The target is a bacterial DUF2442 domain-containing protein.

Target sequence: MLHVIDAKYIGDYKISIEFNDGYRFVADFKSVIKSDHRPIVQQLADIKFFKDFTLQVHTITWPNGVDFAPEFIKSLQ

Starting nanobody, numbered sequentially along the chain: QVQLQESGGGLVQPGGSLRLSCAASGLSIRDFYASWYRQAPGKERELVATTSTDGSDTQYADSVKGRFTISRDNAKNTVSLQMNSLKPEDTAVYYCNLLKWEGDDPIKYWGQGTQVTVSS

Predicted starting complex, target first:
């Protein structure tokens, strides 16, 4: 089962993601946020809020409850 | 010059109602997500309600669900917040917020805020 085990904000809506299989890459969430029509996801456009993610249930999660599956994140390559 | 002006705040007893309005000038709100935020003294600003560009999708903070309703009138260029069953913990300055993407840039506008005080 794929898990996110580390996540570090590196600027401009980009997060360095490491998975439990040892793979690491930089995921760019700007297009993800722009294309999601749910208004709650648009709160992530605020950089101060975007940076406030944590690791919950093996993935990145924001304080408003938005998260993304590890498999979806890995597909952003 | 873009301006957002909130109105409709005031002093109200617990259990009462208020309707906040946000009038936009210098832009059309049609392409913007619209939201209401609030900030109580000593606390961080928090999202209260948010709605899609056409009003078809809305989300609310858990603390206001069932009591508050966000709406928008794109023809009148206004965003509103109906607040019912008000509680002392709803006391805050309420801010209107508009957001859209222009290319790769998020474009945000904030109003100046309107005070809501819920007190006996």
């Amino acid at each position: 089962m794929l898990h996110v085990i580390d996540a570090k904000y590196i600027g401009d809506y980009k997060i360095s993601i490491e998975f439990n299989d040892g793979y690491r890459f930089v995921a760019d969430f700007k297009s993800v946020i722009k294309s999601d029509h749910r208004p709650i996801v648009q709160q992530l456009a605020d950089i101060k809020f975007f940076k406030d993610f944590t690791l919950q249930v093996h993935t990145i999660t924001w304080p408003n409850g938005v998260d993304f599956a590890p498999e979806f994140i890995k597909s952003l390559q | 010059q873009v301006q957002l002006q909130e109105s409709g705040g005031g002093l109200v007893q617990p259990g009462g109602s208020l309707r906040l309005s946000c009038a936009a000038s210098g832009l059309s709100i049609r392409d913007f997500y619209a939201s209401w935020y609030r900030q109580a003294p000593g606390k961080e600003r928090e999202l209260v309600a948010t709605t899609s560009t056409d009003g078809s999708d809305t989300q609310y903070a858990d603390s206001v669900k069932g009591r508050f309703t966000i709406s928008r009138d794109n023809a009148k260029n206004t965003v509103s917040l109906q607040m019912n069953s008000l509680k002392p913990e709803d006391t805050a300055v309420y801010y209107c917020n508009l957001l859209k993407w222009e290319g790769d840039d998020p474009i945000k506008y904030w109003g100046q805020g309107t005070q809501v005080t819920v007190s006996s």

Every structure and effect described here is a computed prediction, and none comes from measurement.

Is the binder edit Trp101Arg a predicted upgrade over the template, meaning the best design so far? No, it is a large downgrade. Trp101, in CDR3, lies against the target's Tyr13, Lys30, Ile33, Lys34 and Ala45 and hydrogen-bonds to its Gln42. With arginine, the binder cannot be placed reliably. The broad indole ring probably supplies a nonpolar surface that arginine cannot, and a positive charge may sit badly beside two lysines.

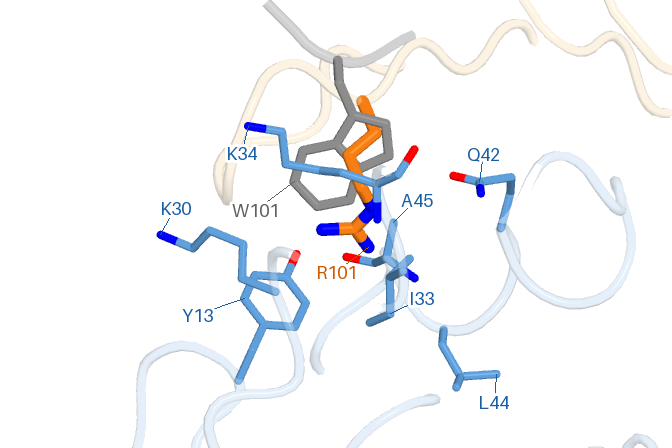
Trp101Arg overlaid on the template's pose near target Tyr13, Lys30, Ile33, Lys34, Gln42 and Ala45, with the old side chain gray, the new one orange and target residues blue. These views use one predicted model apiece and draw its polar contacts as dashes; the text goes by what most predictions agree on, which may be fewer bonds.

True or false: with Trp101Tyr and Lys108Tyr, the binder is predicted to bind less well than the template. True, far less well. The variant shrinks the ring at 101, gives up the salt bridge from CDR3's Lys108 to target Asp46, and has no dependable binding mode. Tyrosine may cover too little of the tryptophan's site, but the two edits cannot be judged separately.

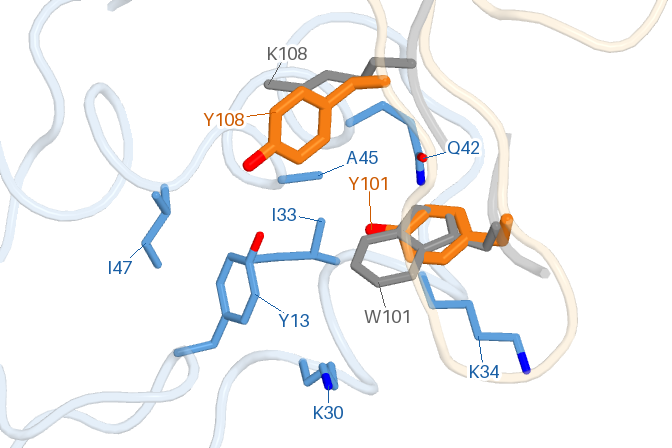
Trp101Tyr and Lys108Tyr with target Tyr13, Lys30, Ile33, Lys34, Gln42 and Ala45.

Would dropping the variant with Asp57Asn and Trp101Ile mean missing a better predicted binder? No, predicted binding declines steeply. Asp57, in CDR2, rests against target Pro39, and asparagine keeps its shape without its charge. Isoleucine at 101 is nonpolar but lacks tryptophan's breadth and hydrogen-bond donor. The complex becomes uncertain, as in both earlier variants lacking Trp101, which makes that loss the likelier cause.

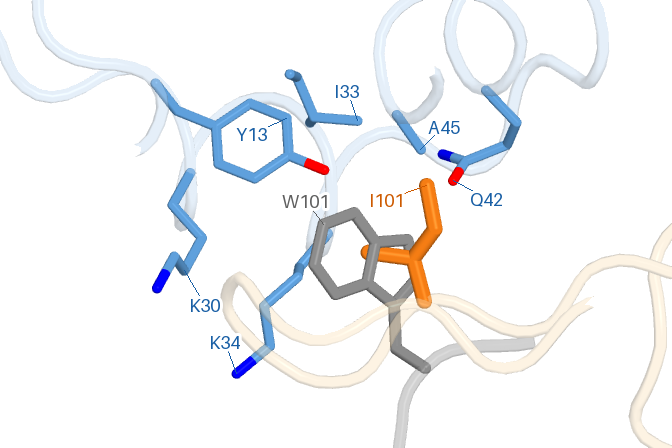
Trp101Ile overlaid on the template's pose near target Tyr13, Lys30, Ile33, Lys34, Gln42 and Ala45.

Is the Asp104Gly variant expected to bind less well than the template? No, comparable binding is expected, and the template stays. Asp104, in CDR3, touches target Lys30 and forms a salt bridge with target Lys34. Glycine loses both contacts but hydrogen-bonds to Lys30 through its backbone. Either that compensates, or the salt bridge contributes little.

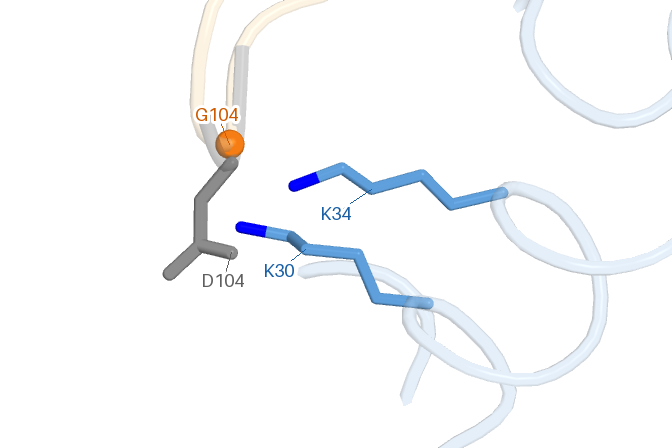
Asp104Gly with target Lys30 and Lys34.

Is the pair Asp57Thr and Pro106Asp an upgrade for predicted binding? No, it is a severe downgrade. In the template, Asp57 meets target Pro39, while Pro106 in CDR3 only grazes target Tyr13 and Ala45. The variant finds no convincing position. Branched threonine may fit poorly, or aspartate may loosen CDR3 and put charge beside a nonpolar surface, but neither edit is isolated.

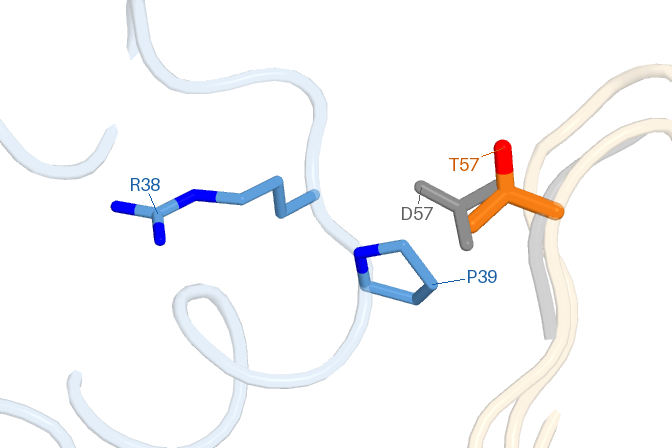
Asp57Thr overlaid on the template's pose near target Arg38 and Pro39.

True or false: Leu99Arg leaves the binder with weaker predicted binding than the template. True, the prediction is plainly weaker. Leu99, in CDR3, sits against target Gln42 and Ala45. Arginine keeps Ala45 and forms a salt bridge with target Asp46, but leaves Gln42. Binder Gln59 also loses its hydrogen bond to the backbone of target Ile40. The new charge pair apparently does not repay these losses.

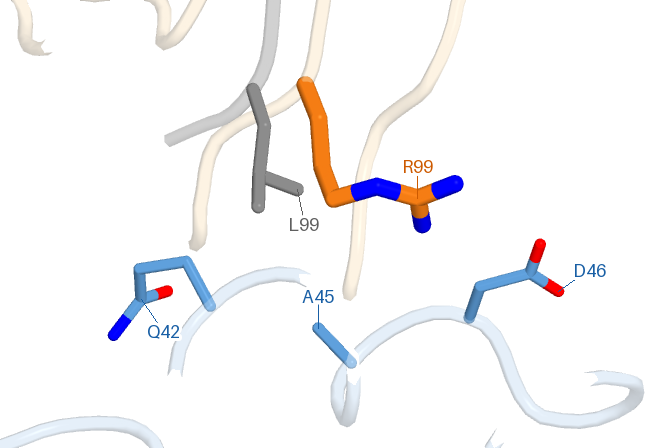
Leu99Arg with target Gln42, Ala45 and Asp46.

Would leaving out Pro106Leu mean overlooking a better predicted binder? No, it is predicted to bind about the same. Leucine makes firm contact with target Ala45, which proline only brushes. However, binder Leu99 loses target Gln42 and Ala45, and binder Asp104 no longer rests on target Lys30. The gain and losses seem to cancel.

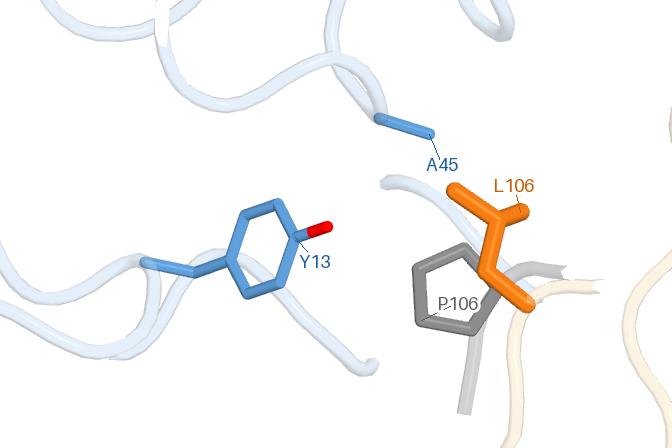
Pro106Leu with target Tyr13 and Ala45.

Is the Tyr33Asn variant expected to bind less well than the template? Yes, its predicted binding is much weaker. The binder's Tyr33, in CDR1, lies against Pro39 and Gln42 in a helical stretch of the target. With asparagine, no trustworthy complex emerges. Aromatic rings stack well on proline, and a short polar amide probably leaves this surface uncovered.

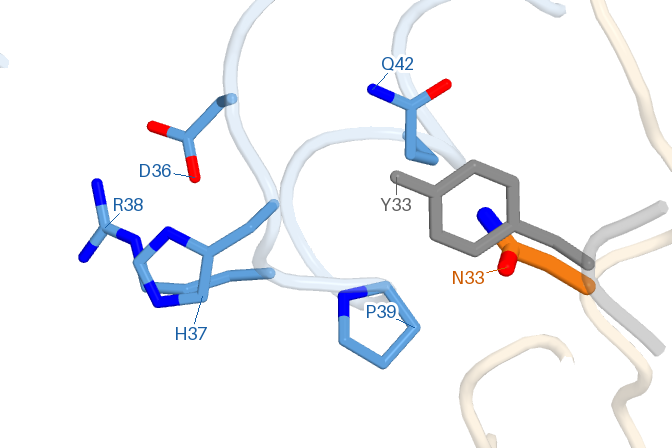
Tyr33Asn with target Pro39 and Gln42.

Is Tyr33Asp a predicted improvement on the template? No, it is a large step down. The ring against target Pro39 and Gln42 is gone again, and the binder's placement is doubtful. Since neutral asparagine also does badly, the missing nonpolar surface is a likelier explanation than the charge alone.

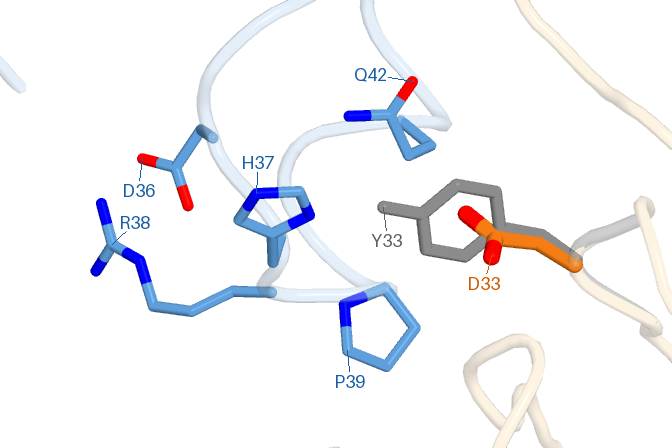
Tyr33Asp overlaid on the template's pose near target Arg38, Pro39 and Gln42.

True or false: with Thr51Tyr, the modelled binder no longer binds as well as the template. True, it is predicted to bind far less well. Thr51, in CDR2, only skims target Pro39, yet with tyrosine there is no reliable complex. So faint a contact does not explain the drop, though the bulky ring may disturb the binder's own CDR2.

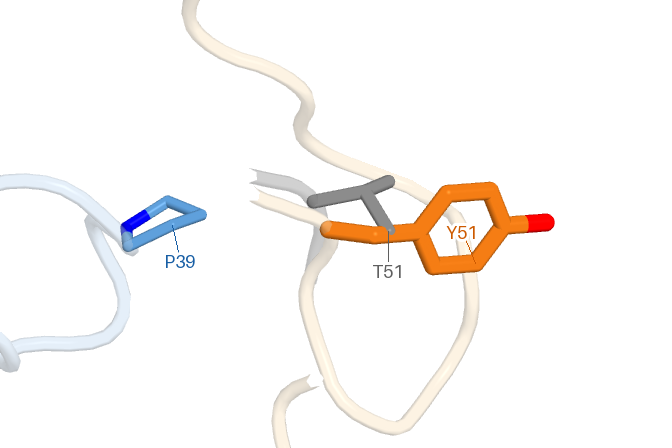
Thr51Tyr with target Pro39.

Would discarding the variant with Arg30Ser and Pro106Ile cost us a better predicted binder? No, its predicted binding is about level with the template's. Binder position 30, in CDR1, makes no lasting target contact with either residue. Isoleucine at 106 firms up the contact with target Ala45, and binder Tyr37 gains a hydrogen bond to target Gln43, but binder Leu99 loses target Gln42. This looks like another even trade.

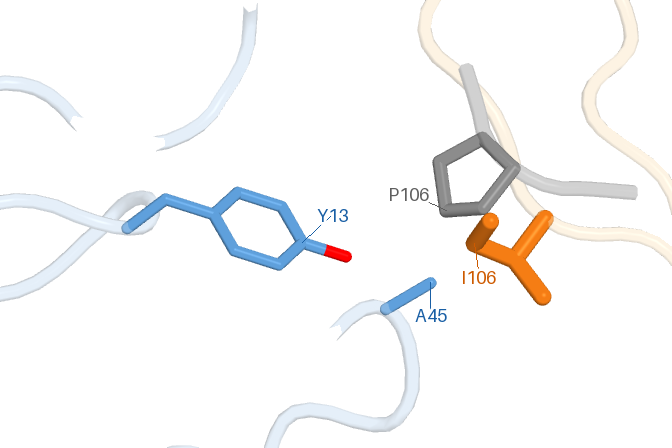
Pro106Ile with target Tyr13 and Ala45.

Is the variant with Tyr33Phe and Asp57Glu expected to bind less well than the template? No, plainly better binding is expected, and it becomes the new template. Binder Phe33 still meets target Pro39 and Gln42, and binder Glu57 still meets Pro39, so the contacts do not explain the gain. Shedding the hydroxyl might make the ring easier to bury, or the longer glutamate might fit better, but neither edit can take the credit alone.

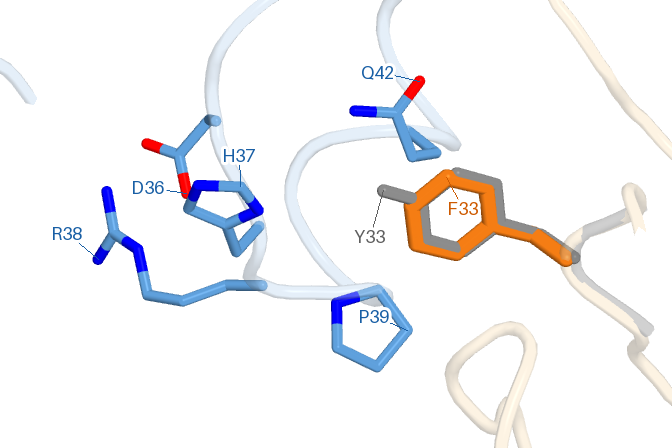
Tyr33Phe with target Pro39 and Gln42.

Is Pro106Met a predicted upgrade over this new template? No, it is a clear downgrade. Methionine settles against target Ala45, where proline makes only a glancing contact, and binder Leu99 loses target Gln42. Leucine and isoleucine make a similar exchange without penalty on the earlier template, so the contacts leave the decline unexplained.

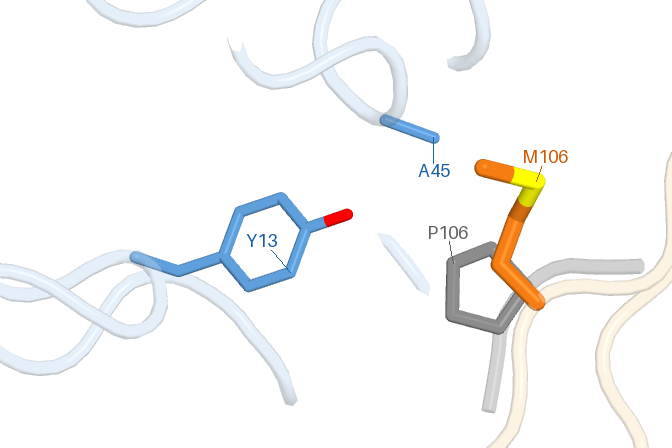
Pro106Met with target Tyr13 and Ala45.

True or false: Leu99Trp lowers predicted binding relative to the template. True, by a wide margin. Leucine fits against target Gln42 and Ala45, whereas with tryptophan the binder has no well-defined position. The site probably lacks room for a large, rigid ring.

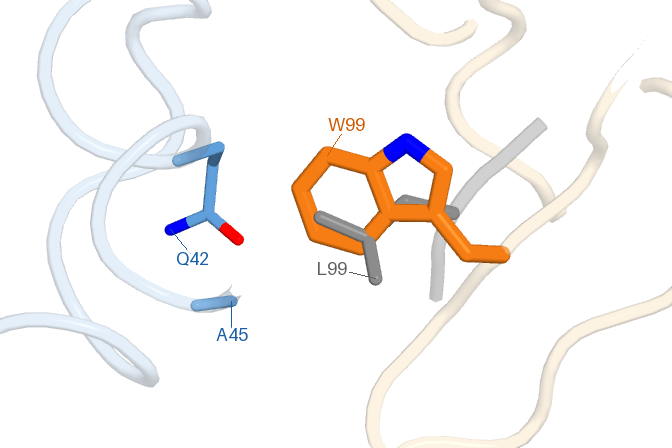
Leu99Trp with target Gln42 and Ala45.

Would dropping Lys108Phe mean missing a better predicted binder? Yes, it is predicted to bind plainly better, and it joins Phe33 and Glu57 in the template. Lysine forms a salt bridge with Asp46, in a target loop, while phenylalanine lies against both Asp46 and neighbouring Ala45. Covering this surface appears to be worth more than the charge pair. The result also suggests that losing Trp101 is the main problem in the earlier double-tyrosine variant.

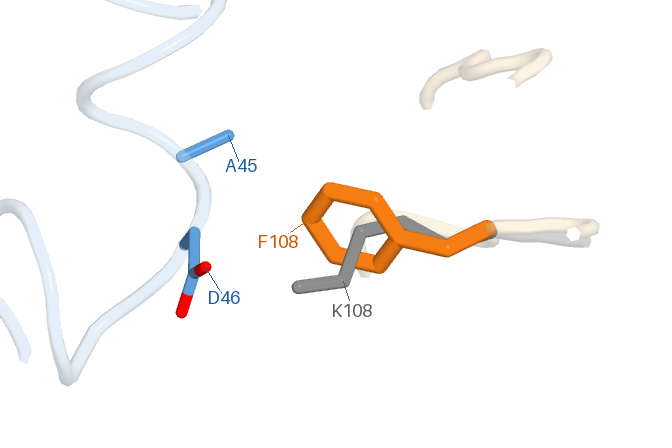
Lys108Phe with target Ala45 and Asp46.

Is the variant with Phe33Ile and Leu99Asn expected to bind less well than the template? Yes, its predicted binding is clearly weaker. Binder Ile33 keeps target Pro39 and Gln42, and the binder's framework residue Leu47 gains contact with target Ile40. Binder Asn99, however, loses target Ala45 and scarcely reaches Gln42. That points to position 99, although the missing ring at 33 may also contribute.

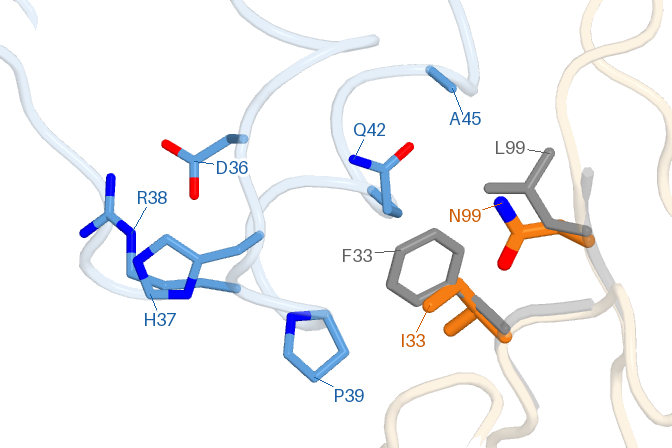
Phe33Ile and Leu99Asn with target Pro39, Gln42 and Ala45.

The best design overall carries Tyr33Phe, Asp57Glu and Lys108Phe. It is predicted to bind far better than the starting nanobody, with moderate confidence in the modelled interface.

Final sequence: QVQLQESGGGLVQPGGSLRLSCAASGLSIRDFFASWYRQAPGKERELVATTSTDGSETQYADSVKGRFTISRDNAKNTVSLQMNSLKPEDTAVYYCNLLKWEGDDPIFYWGQGTQVTVSS

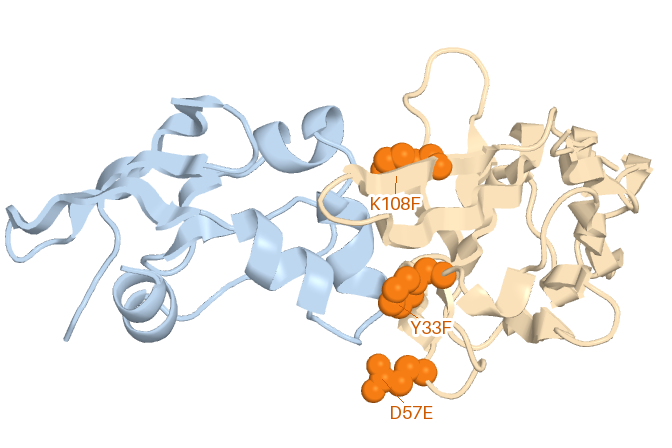
The final complex, with the target pale blue, the binder pale orange and the side chains that differ from the start as orange spheres.

For this target, the predictions favor well-fitted nonpolar side chains in CDR3. Keep tryptophan at binder position 101, against target Lys30, Ile33, Lys34 and Ala45 and hydrogen-bonded to Gln42. Keep leucine at 99 against target Gln42 and Ala45, and use phenylalanine at 108 against Ala45 and Asp46.

Around target Pro39, they favor an aromatic ring at binder position 33, best as phenylalanine paired with glutamate at 57. Binder Thr50, Ser52 and Gln59 also meet Pro39, with Gln59 hydrogen-bonding to the backbone of target Ile40 and binder Leu47 touching target Gln43, though none of these four is tested by an edit.

The predictions argue against replacing Trp101, and against short polar residues at 33, tyrosine at 51, and arginine or tryptophan at 99. Larger nonpolar residues at 106 bring no gain. Salt bridges appear to matter less than fit: the one from binder Asp104 is dispensable, and the best design pairs neither Lys108 nor Arg99 with target Asp46.